The target was a bacterial DUF721 domain-containing protein.

Target sequence: MPRSPDRFRPIGEILPRVLGPRGLLPQLALVQLQQEWPQLVGPDIAAVARPRRLQQGTLIVGVVSPTWMTELSFAKRTWLERLRARYPTADLREIVFVLGLGLAER

Starting nanobody, numbered sequentially along the chain: QVQLQESGGGLVQPGGSLRLSCIASGRTSSLSFVGWFRQVPGKERTFVSGIDLSDGSTYYVNSVKGRFTISRDRAKNTVYLQMNSLKPEDTAVYYCAASQSGSLKLYWGQGTQVTVSS

This is the structural model for those sequences.
Amino acid sequence: MPRSPDRFRPIGEILPRVLGPRGLLPQLALVQLQQEWPQLVGPDIAAVARPRRLQQGTLIVGVVSPTWMTELSFAKRTWLERLRARYPTADLREIVFVLGLGLAER
Amino acid sequence: QVQLQESGGGLVQPGGSLRLSCIASGRTSSLSFVGWFRQVPGKERTFVSGIDLSDGSTYYVNSVKGRFTISRDRAKNTVYLQMNSLKPEDTAVYYCAASQSGSLKLYWGQGTQVTVSS
């Protein structure tokens, strides 16, 4: 006998709806991005700039000083294009730098 | 093109002080930023303090603010990190790093060990 209509769907069938563009999928992509960040931008940039939050398509990157924010501004377009391709579920639309004097703190 | 040499690390009791030095040589006239970073085994390097060489502005991670002071002696091409009120969690290898204006590359020193234990 075929299974009766499910009143309790398997977790695998529920996850895409819960994890859609506004659900958990962008946050899971953020975790992967944070783990892969040094390989994506190199260890030097990773030492001075780190992704902290993803809010409605905006990746917020903490940077150690305004000088580094200026130097990194020219890389934003290239990073955004790469990150959009690599993390499509993050729905990345822009990168914003913030001064993060507490970046190394948890 | 830029070479950095750290010194001043060592073993110190909690509450003690150390002064780290970072001497820069090579093409130092275009340096725009010098920073101190630290690394605990098995973890990534983390920012501690930095100085903007154009205007002298200084930056600190919150855990060291008020205890550490970064400064520069322009005549000696040297950046210092004065570390006061040291805690066991400050134990790490400390690295000096510098960048030139218009570049995303950091030049790194060799590192100097700081150990804070009773």
């Amino acid at each position: 006998m075929p299974r009766s209509p499910d009143r309790f769907r398997p977790i695998g069938e529920i996850l895409p709806r819960v994890l859609g563009p506004r659900g958990l999928l962008p946050q899971l992509a953020l975790v992967q991005l944070q783990q892969e960040w040094p390989q994506l931008v190199g260890p030097d940039i990773a030492a001075v700039a780190r992704p902290r939050r993803l809010q409605q398509g905006t990746l917020i990157v903490g940077v150690v000083s305004p000088t580094w924010m200026t130097e990194l501004s020219f890389a934003k377009r290239t990073w955004l294009e790469r990150l959009r391709a690599r993390y499509p579920t993050a729905d990345l639309r822009e990168i914003v730098f913030v001064l993060g004097l507490g970046l190394a703190e948890r | 093109q830029v070479q950095l040499q750290e010194s001043g690390g060592g073993l110190v009791q909690p509450g003690g002080s150390l002064r780290l030095s970072c001497i820069a040589s090579g093409r130092t006239s275009s340096l725009s930023f010098v920073g101190w970073f630290r690394q605990v085994p098995g973890k990534e390097r983390t920012f501690v303090s930095g100085i903007d060489l154009s205007d002298g502005s200084t930056y600190y991670v919150n855990s060291v603010k008020g205890r550490f002071t970064i400064s520069r002696d322009r005549a000696k091409n040297t950046v210092y990190l004065q570390m006061n009120s040291l805690k066991p969690e400050d134990t790490a290898v400390y690295y000096c790093a510098a960048s030139q204006s218009g570049s995303l590359k950091l030049y790194w020193g060799q590192g100097t060990q700081v150990t804070v234990s009773s």

All structures and changes in binding described here were computed predictions, and none was measured experimentally.

## Round 1: S101P+K105R

Bearing S101P+K105R, the binder was predicted to bind with about unchanged strength, and the starting design remained the running best. Both replacements lay in CDR3, at the margin of the interface. Pro101 grazed the target's Glu71 as serine had, while Arg105 kept the positive charge near the target's Asp44 and added only a faint contact with its Trp68.

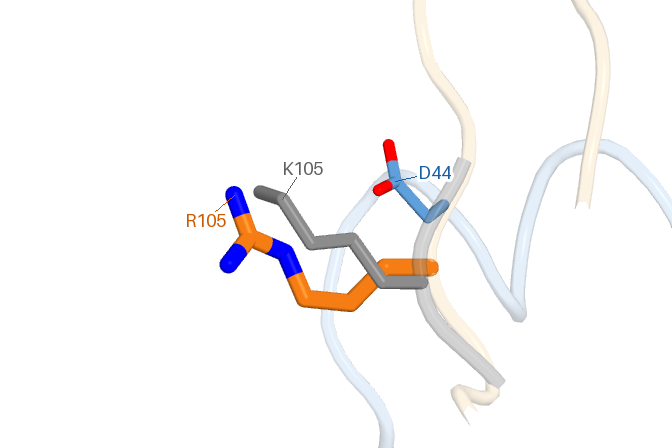
K105R beside the target's Asp44, with the old side chain gray, the new one orange and target residues blue. These views use one predicted model apiece and draw its polar contacts as dashes; the description keeps to bonds found in a majority of the models.

## Round 2: S101N+K105A

Applied to the running best, S101N+K105A disfavored predicted binding. Asn101 and Ala105 still brushed the target's Glu71 and Asp44, respectively, so the contacts offered no explanation. Removing a positive charge near Asp44 may have mattered.

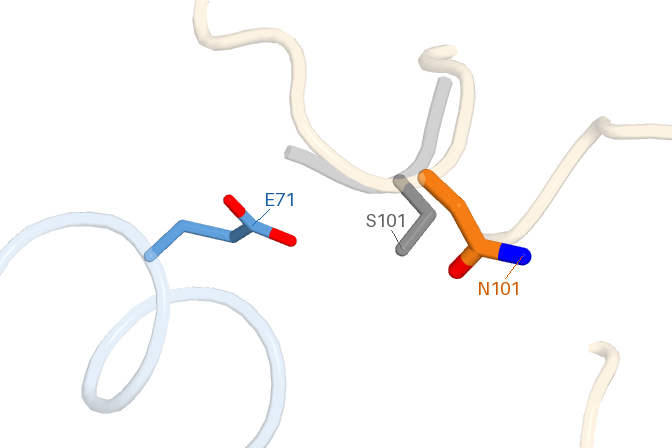
S101N beside the target's Glu71.

## Round 3: S101P+S103E

The S101P+S103E change helped predicted binding and was carried forward. Both CDR3 residues only skimmed the target's Glu71. Position 103 lost its faint contact with the target's Trp68, and the binder's Leu104 stopped resting against Trp68 and Leu72, so the contacts did not account for the gain. Proline can stiffen a loop, but it had brought no gain alongside K105R, which suggested a role for Glu103 or for the combination.

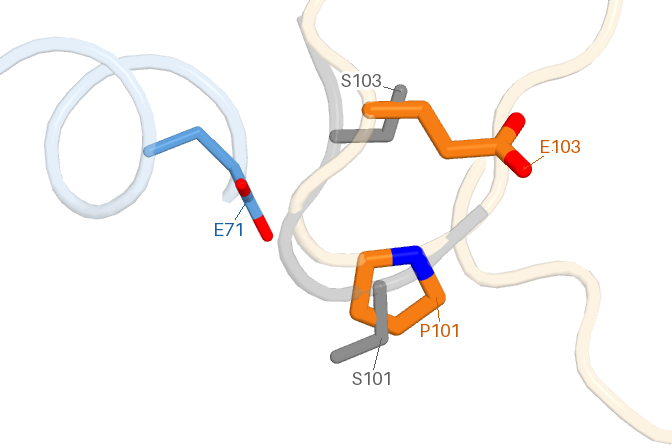
S101P and S103E near the target's Glu71.

## Round 4: S32N+L104T

With S32N+L104T, the binder was expected to bind less strongly. In CDR1, Asn32 settled against the target's Thr67, which serine had only grazed. In CDR3, Thr104 kept leucine's contact with the target's Ile45 but lost that with Glu71. The shorter, more polar threonine may have covered this helical surface less well.

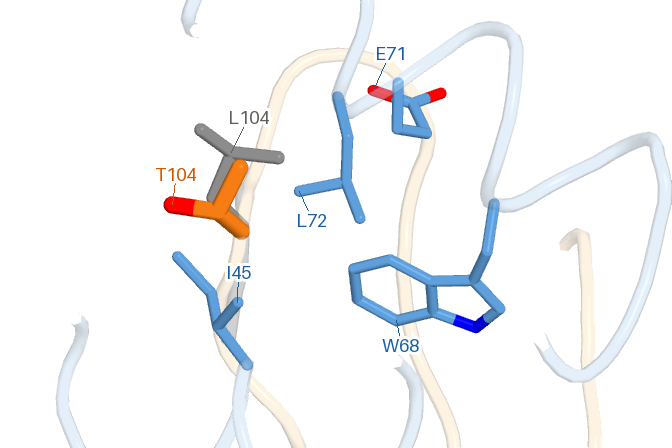
L104T among the target's Ile45, Trp68, Glu71 and Leu72.

## Round 5: F33R+D52S

Applied to the running best, F33R+D52S strongly disfavored predicted binding, and the binder could not be placed reliably. Phe33 in CDR1 had lain against the target's Val64, Ser65 and Trp68, and Asp52 in CDR2 had hydrogen-bonded to its Thr67. Arginine brought charge to a largely nonpolar patch and serine shortened the polar side chain, so either could have been responsible.

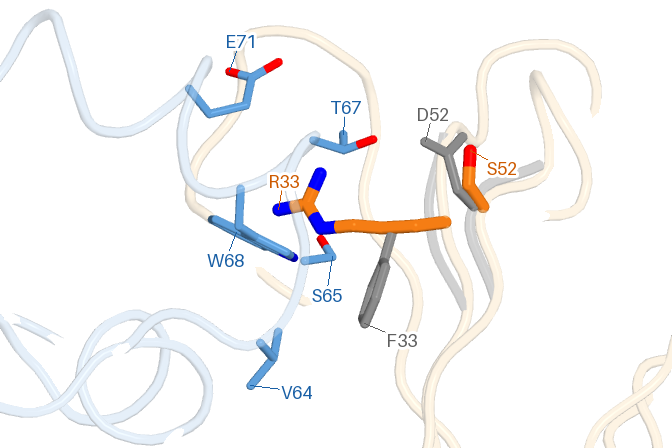
F33R and D52S laid onto the earlier pose, with the target's Val64, Ser65, Thr67, Trp68 and Glu71.

## Round 6: P101L+L106K

The P101L+L106K change hurt predicted binding severely and left the arrangement of the complex uncertain. Pro101 had been peripheral, whereas Leu106 in CDR3 had rested against the target's Asp44 and Trp68, with a backbone hydrogen bond to Asp44. Although lysine could in principle pair with aspartate, it probably substituted poorly for leucine's branched, nonpolar surface.

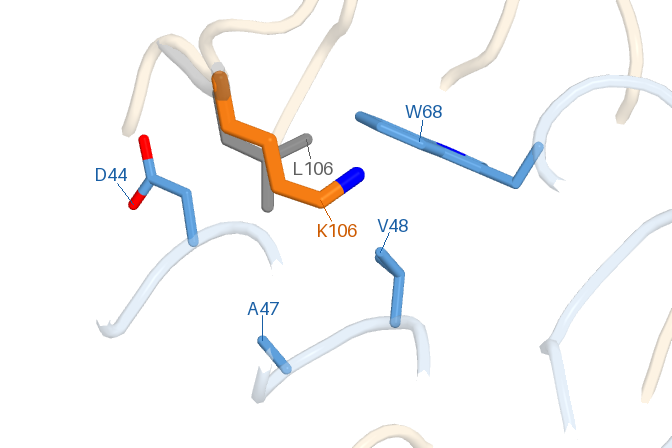
L106K laid onto the earlier pose, with the target's Asp44, Ala47, Val48 and Trp68.

## Round 7: Y59G+L106N

Bearing Y59G+L106N, the binder was predicted to bind far less strongly, and in a different orientation. Tyr59 in CDR2 had covered the target's Ser65, Pro66 and Leu99, while glycine merely brushed its Leu101, Glu105 and Arg106. The binder's Asn106 left Asp44 and Trp68 for the target's Val98 and Leu99, hydrogen-bonding to the Leu99 backbone. Losing both the ring and the leucine plausibly unseated the original arrangement.

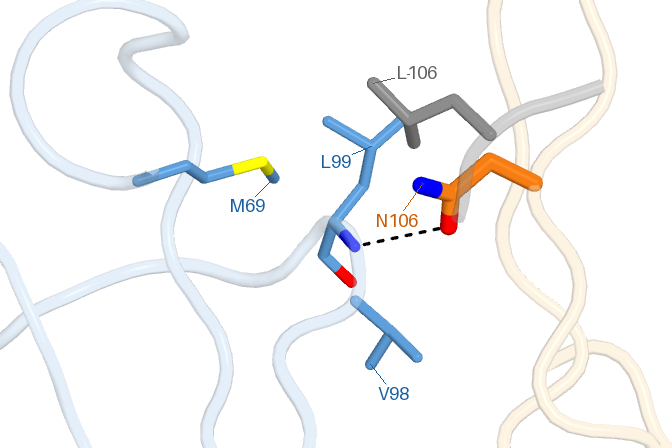
L106N with the old binder laid onto the new pose, near the target's Met69, Val98 and Leu99.

## Round 8: S99G+L104I

Applied to the running best, S99G+L104I sharply disfavored computed binding, and no dependable complex emerged. In CDR3, Ser99 had sat against the target's Trp68, and Leu104 against its Ile45 and Glu71. Glycine removed a side chain and may have loosened the loop, while isoleucine's branching near the backbone may have altered the fit.

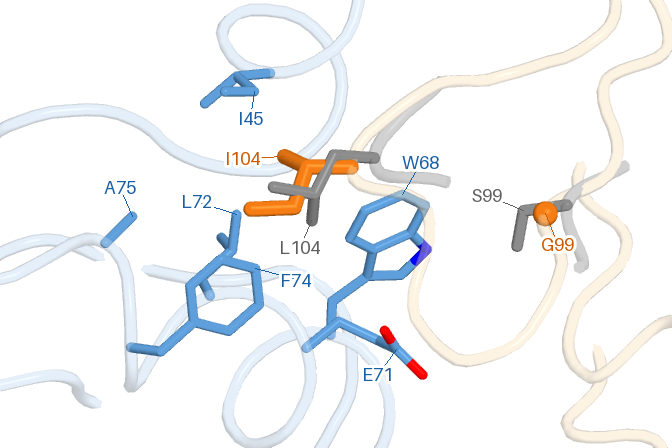
S99G and L104I with the target's Ile45, Trp68, Glu71, Leu72, Phe74 and Ala75.

## Round 9: S99A+E103S

The S99A+E103S change hurt predicted binding. Ala99 preserved the contact with the target's Trp68, and Ser103 grazed Trp68 as well as Glu71, so no lost contact explained the decline. It was consistent with a benefit from the binder's Glu103, although the hydroxyl of Ser99 had been removed too.

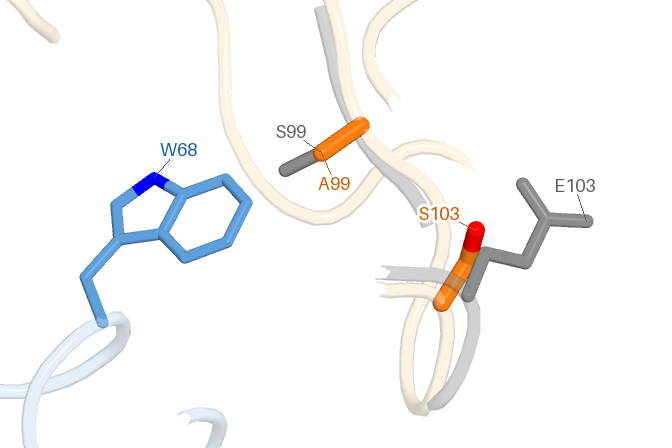
S99A and E103S near the target's Trp68.

## Round 10: D52E+L106Y

With D52E+L106Y, the binder was expected to bind much less strongly and had no trustworthy placement. Glutamate kept the charge of Asp52 but may have been too long for its hydrogen bond to the target's Thr67. Tyrosine put a bulky ring where Leu106 had fitted against the target's Asp44 and Trp68.

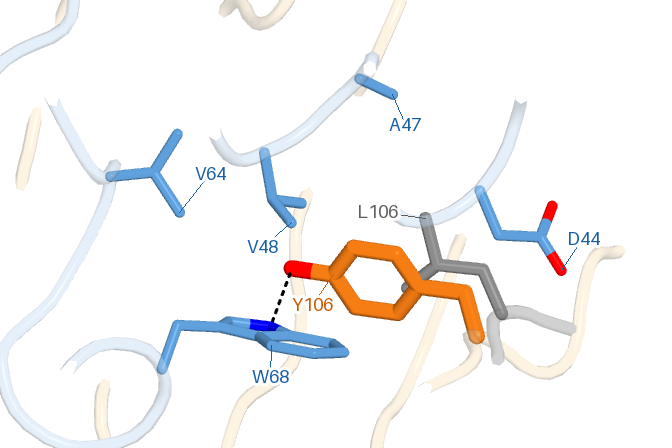
L106Y with the target's Asp44, Ala47, Val48, Val64 and Trp68.

## Round 11: F33L+P101F

Applied to the running best, F33L+P101F heavily disfavored predicted binding, leaving the binder's position unresolved. Leucine kept position 33 nonpolar but lacked the flat ring that had met the target's Val64, Ser65 and Trp68. Phe101 added bulk where proline had only skimmed the target's Glu71, and the two effects could not be separated.

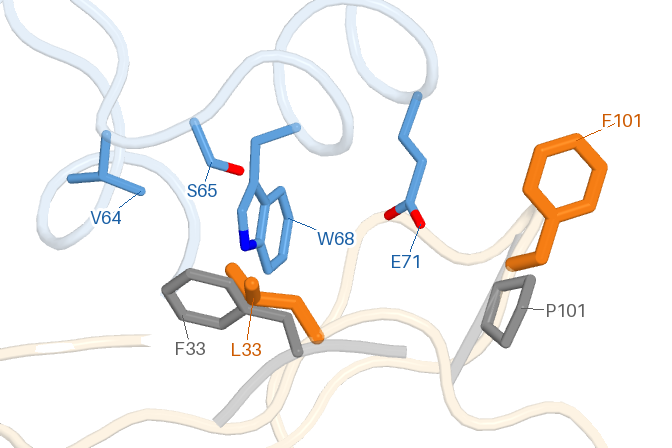
F33L and P101F with the target's Val64, Ser65, Trp68 and Glu71.

## Round 12: P101S+L106F

The P101S+L106F change greatly hurt modelled binding. Ser101 grazed the target's Glu71 as proline had. Phe106 kept leucine's contacts and also reached the target's Val48, while the binder's Leu104 regained Leu72. However, the binder's Phe33, Tyr59 and Trp108 lost contact with the target's Ser65, Leu99 and Ala47, respectively, suggesting that the larger ring disturbed the wider fit.

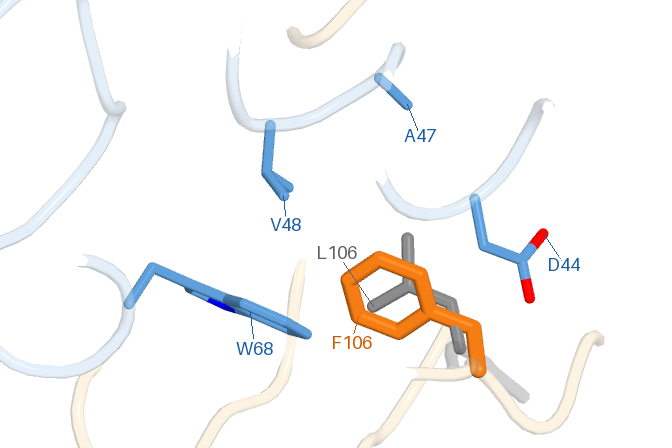
L106F among the target's Asp44, Ala47, Val48 and Trp68.

## Round 13: G102R+L104Y

Bearing G102R+L104Y, the binder was predicted to bind far more weakly. In CDR3, Arg102 retained glycine's backbone hydrogen bond to the target's Glu71 and reached its Phe74. Tyr104 kept leucine's contacts and added the target's Leu72 and a hydrogen bond to the Glu71 backbone. These gains left the loss unexplained, although the bulkier residues may have strained the loop.

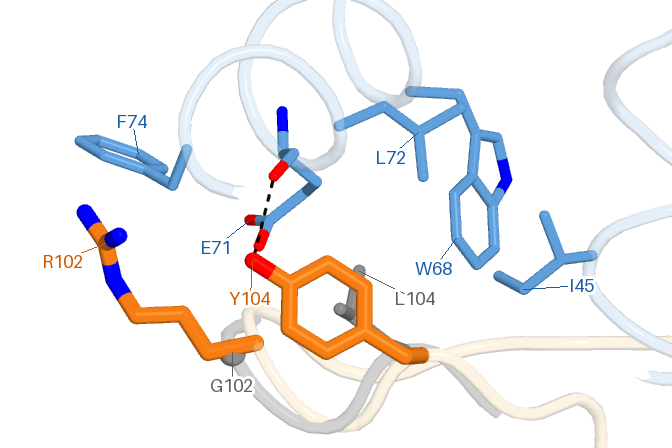
G102R and L104Y with the target's Ile45, Trp68, Glu71, Leu72 and Phe74.

## Round 14: K105R+L106F

Applied to the running best, K105R+L106F strongly disfavored predicted binding. Arg105 stayed peripheral near the target's Asp44, and Phe106 again reached Val48. The binder's Trp108 gained packing against Asp44, but its Phe33 lost the target's Val64 and Ser65, and its Tyr59 lost Leu99. The resemblance to round 12 pointed to phenylalanine as the likelier cause.

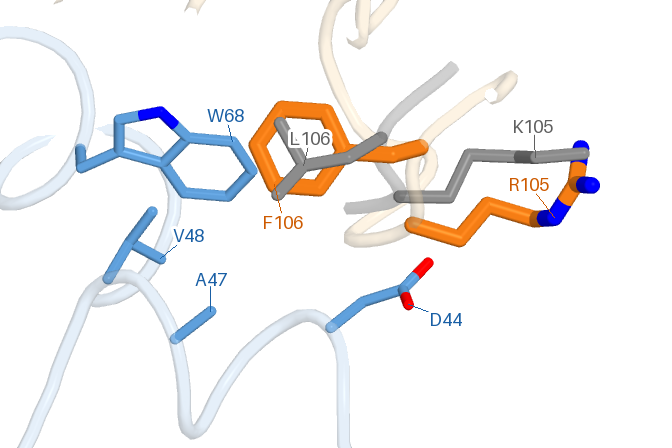
K105R and L106F with the target's Asp44, Ala47, Val48 and Trp68.

## Round 15: D52N+L106I

The D52N+L106I change hurt computed binding severely, and no reliable binding arrangement was found. Asparagine removed the charge from the binder residue that had bonded to the target's Thr67, and isoleucine moved the branch point of the one lying against Asp44 and Trp68. Both were conservative replacements, suggesting that at least one site had exacting requirements.

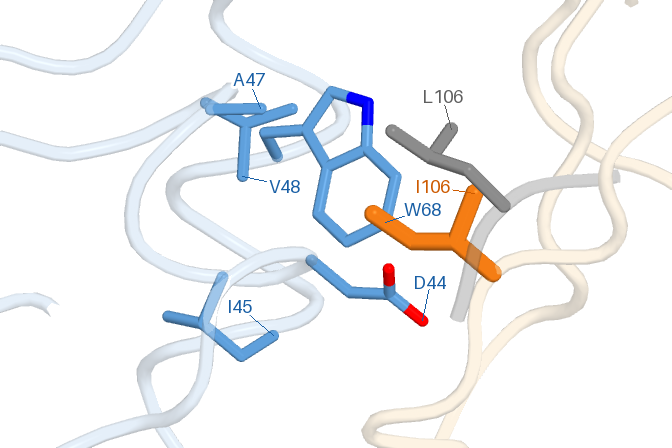
L106I with the target's Asp44, Ile45, Ala47, Val48 and Trp68.

## Round 16: Y59K+E103S

With Y59K+E103S, the binder was expected to bind far less strongly. Lys59 only brushed the target's Val64 and Leu99, giving up tyrosine's packing against Ser65, Pro66 and Leu99. Ser103 again grazed the target's Trp68 and Glu71. The binder's Asp52 gained a hydrogen bond to the Thr67 backbone and its Leu104 regained Trp68, but these apparently could not offset losing the ring, Glu103 or both.

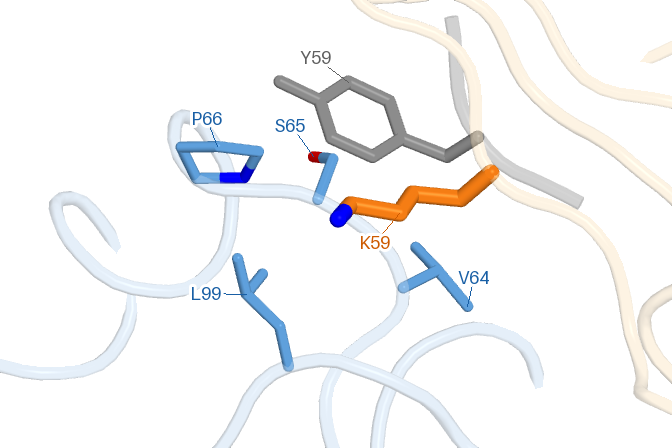
Y59K with the target's Val64, Ser65, Pro66 and Leu99.

## Round 17: G102A+L104F

Applied to the running best, G102A+L104F sharply disfavored predicted binding, and the binder could not be positioned with confidence. Alanine may have restricted the backbone shape through which Gly102 bonded to the target's Glu71. Phenylalanine may have crowded the space that Leu104 had occupied beside Ile45 and Glu71.

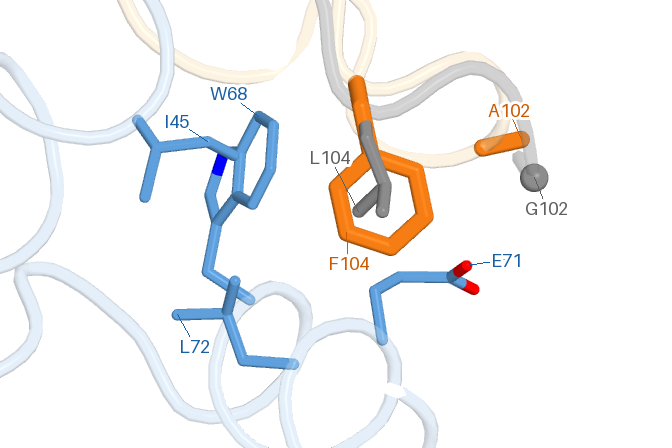
G102A and L104F with the target's Ile45, Trp68, Glu71 and Leu72.

## Round 18: S32N+S57G

The S32N+S57G change helped predicted binding and was carried forward. Where serine had only grazed the target's Thr67, Asn32 lay against it and hydrogen-bonded to Glu71. Position 57 in CDR2 made no lasting target contact before or after, but the binder's nearby Asp52 gained packing against Thr67 and hydrogen bonds to Ser65 and the Thr67 backbone. The amide's longer reach and a more pliable CDR2 may both have contributed, but neither replacement was tested alone.

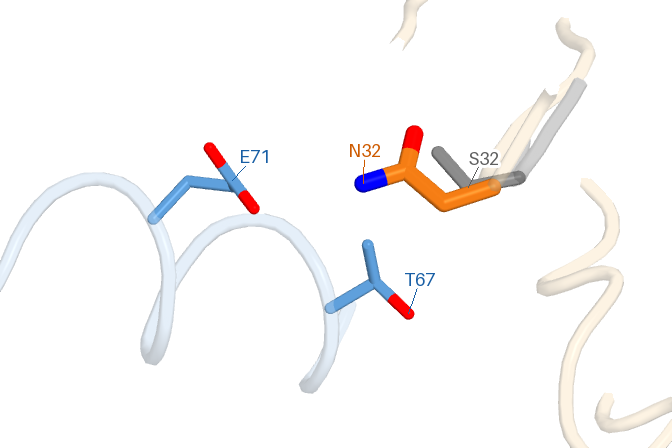
S32N beside the target's Thr67 and Glu71.

## The final design and the target's preferences

The best design overall carried S32N+S57G+S101P+S103E. It was predicted to bind far better than the starting nanobody, with a confidently modelled interface.

Final sequence: QVQLQESGGGLVQPGGSLRLSCIASGRTSSLNFVGWFRQVPGKERTFVSGIDLSDGGTYYVNSVKGRFTISRDRAKNTVYLQMNSLKPEDTAVYYCAASQPGELKLYWGQGTQVTVSS

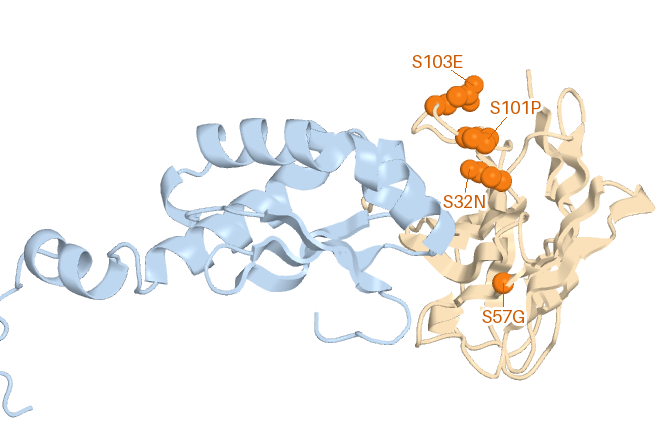
The final complex, with the target pale blue, the binder pale orange and side chains that differ from the start as orange spheres.

The predictions favored keeping the binder's aromatic Phe33 against the target's Val64, Ser65 and Trp68, and Tyr59 against Ser65, Pro66 and Leu99. In CDR3, they favored a small serine at 99 beside the target's Trp68, glycine at 102 and leucine at 104 beside Glu71, and leucine at 106 against Asp44 and Trp68. Polar contacts came from the short, acidic Asp52 facing the target's Ser65 and Thr67, and from the amide of Asn32 facing Glu71.

The binder's framework, which was never varied, completed the interface. Phe37 met the target's Ala47 and Val48, Phe47 met Val64, Glu44 formed a salt bridge with Arg50, and Trp108 rested against Ala47 while hydrogen-bonding to Asp44.

Predicted gains came from the margins, with Pro101 plus Glu103 and Asn32 plus Gly57. The predictions disfavored every variant that removed the ring at 33 or 59, altered Ser99, Asp52 or Gly102, or replaced either CDR3 leucine, even when a larger residue made additional contacts. Because all replacements were made in pairs, these preferences for individual positions remained inferences.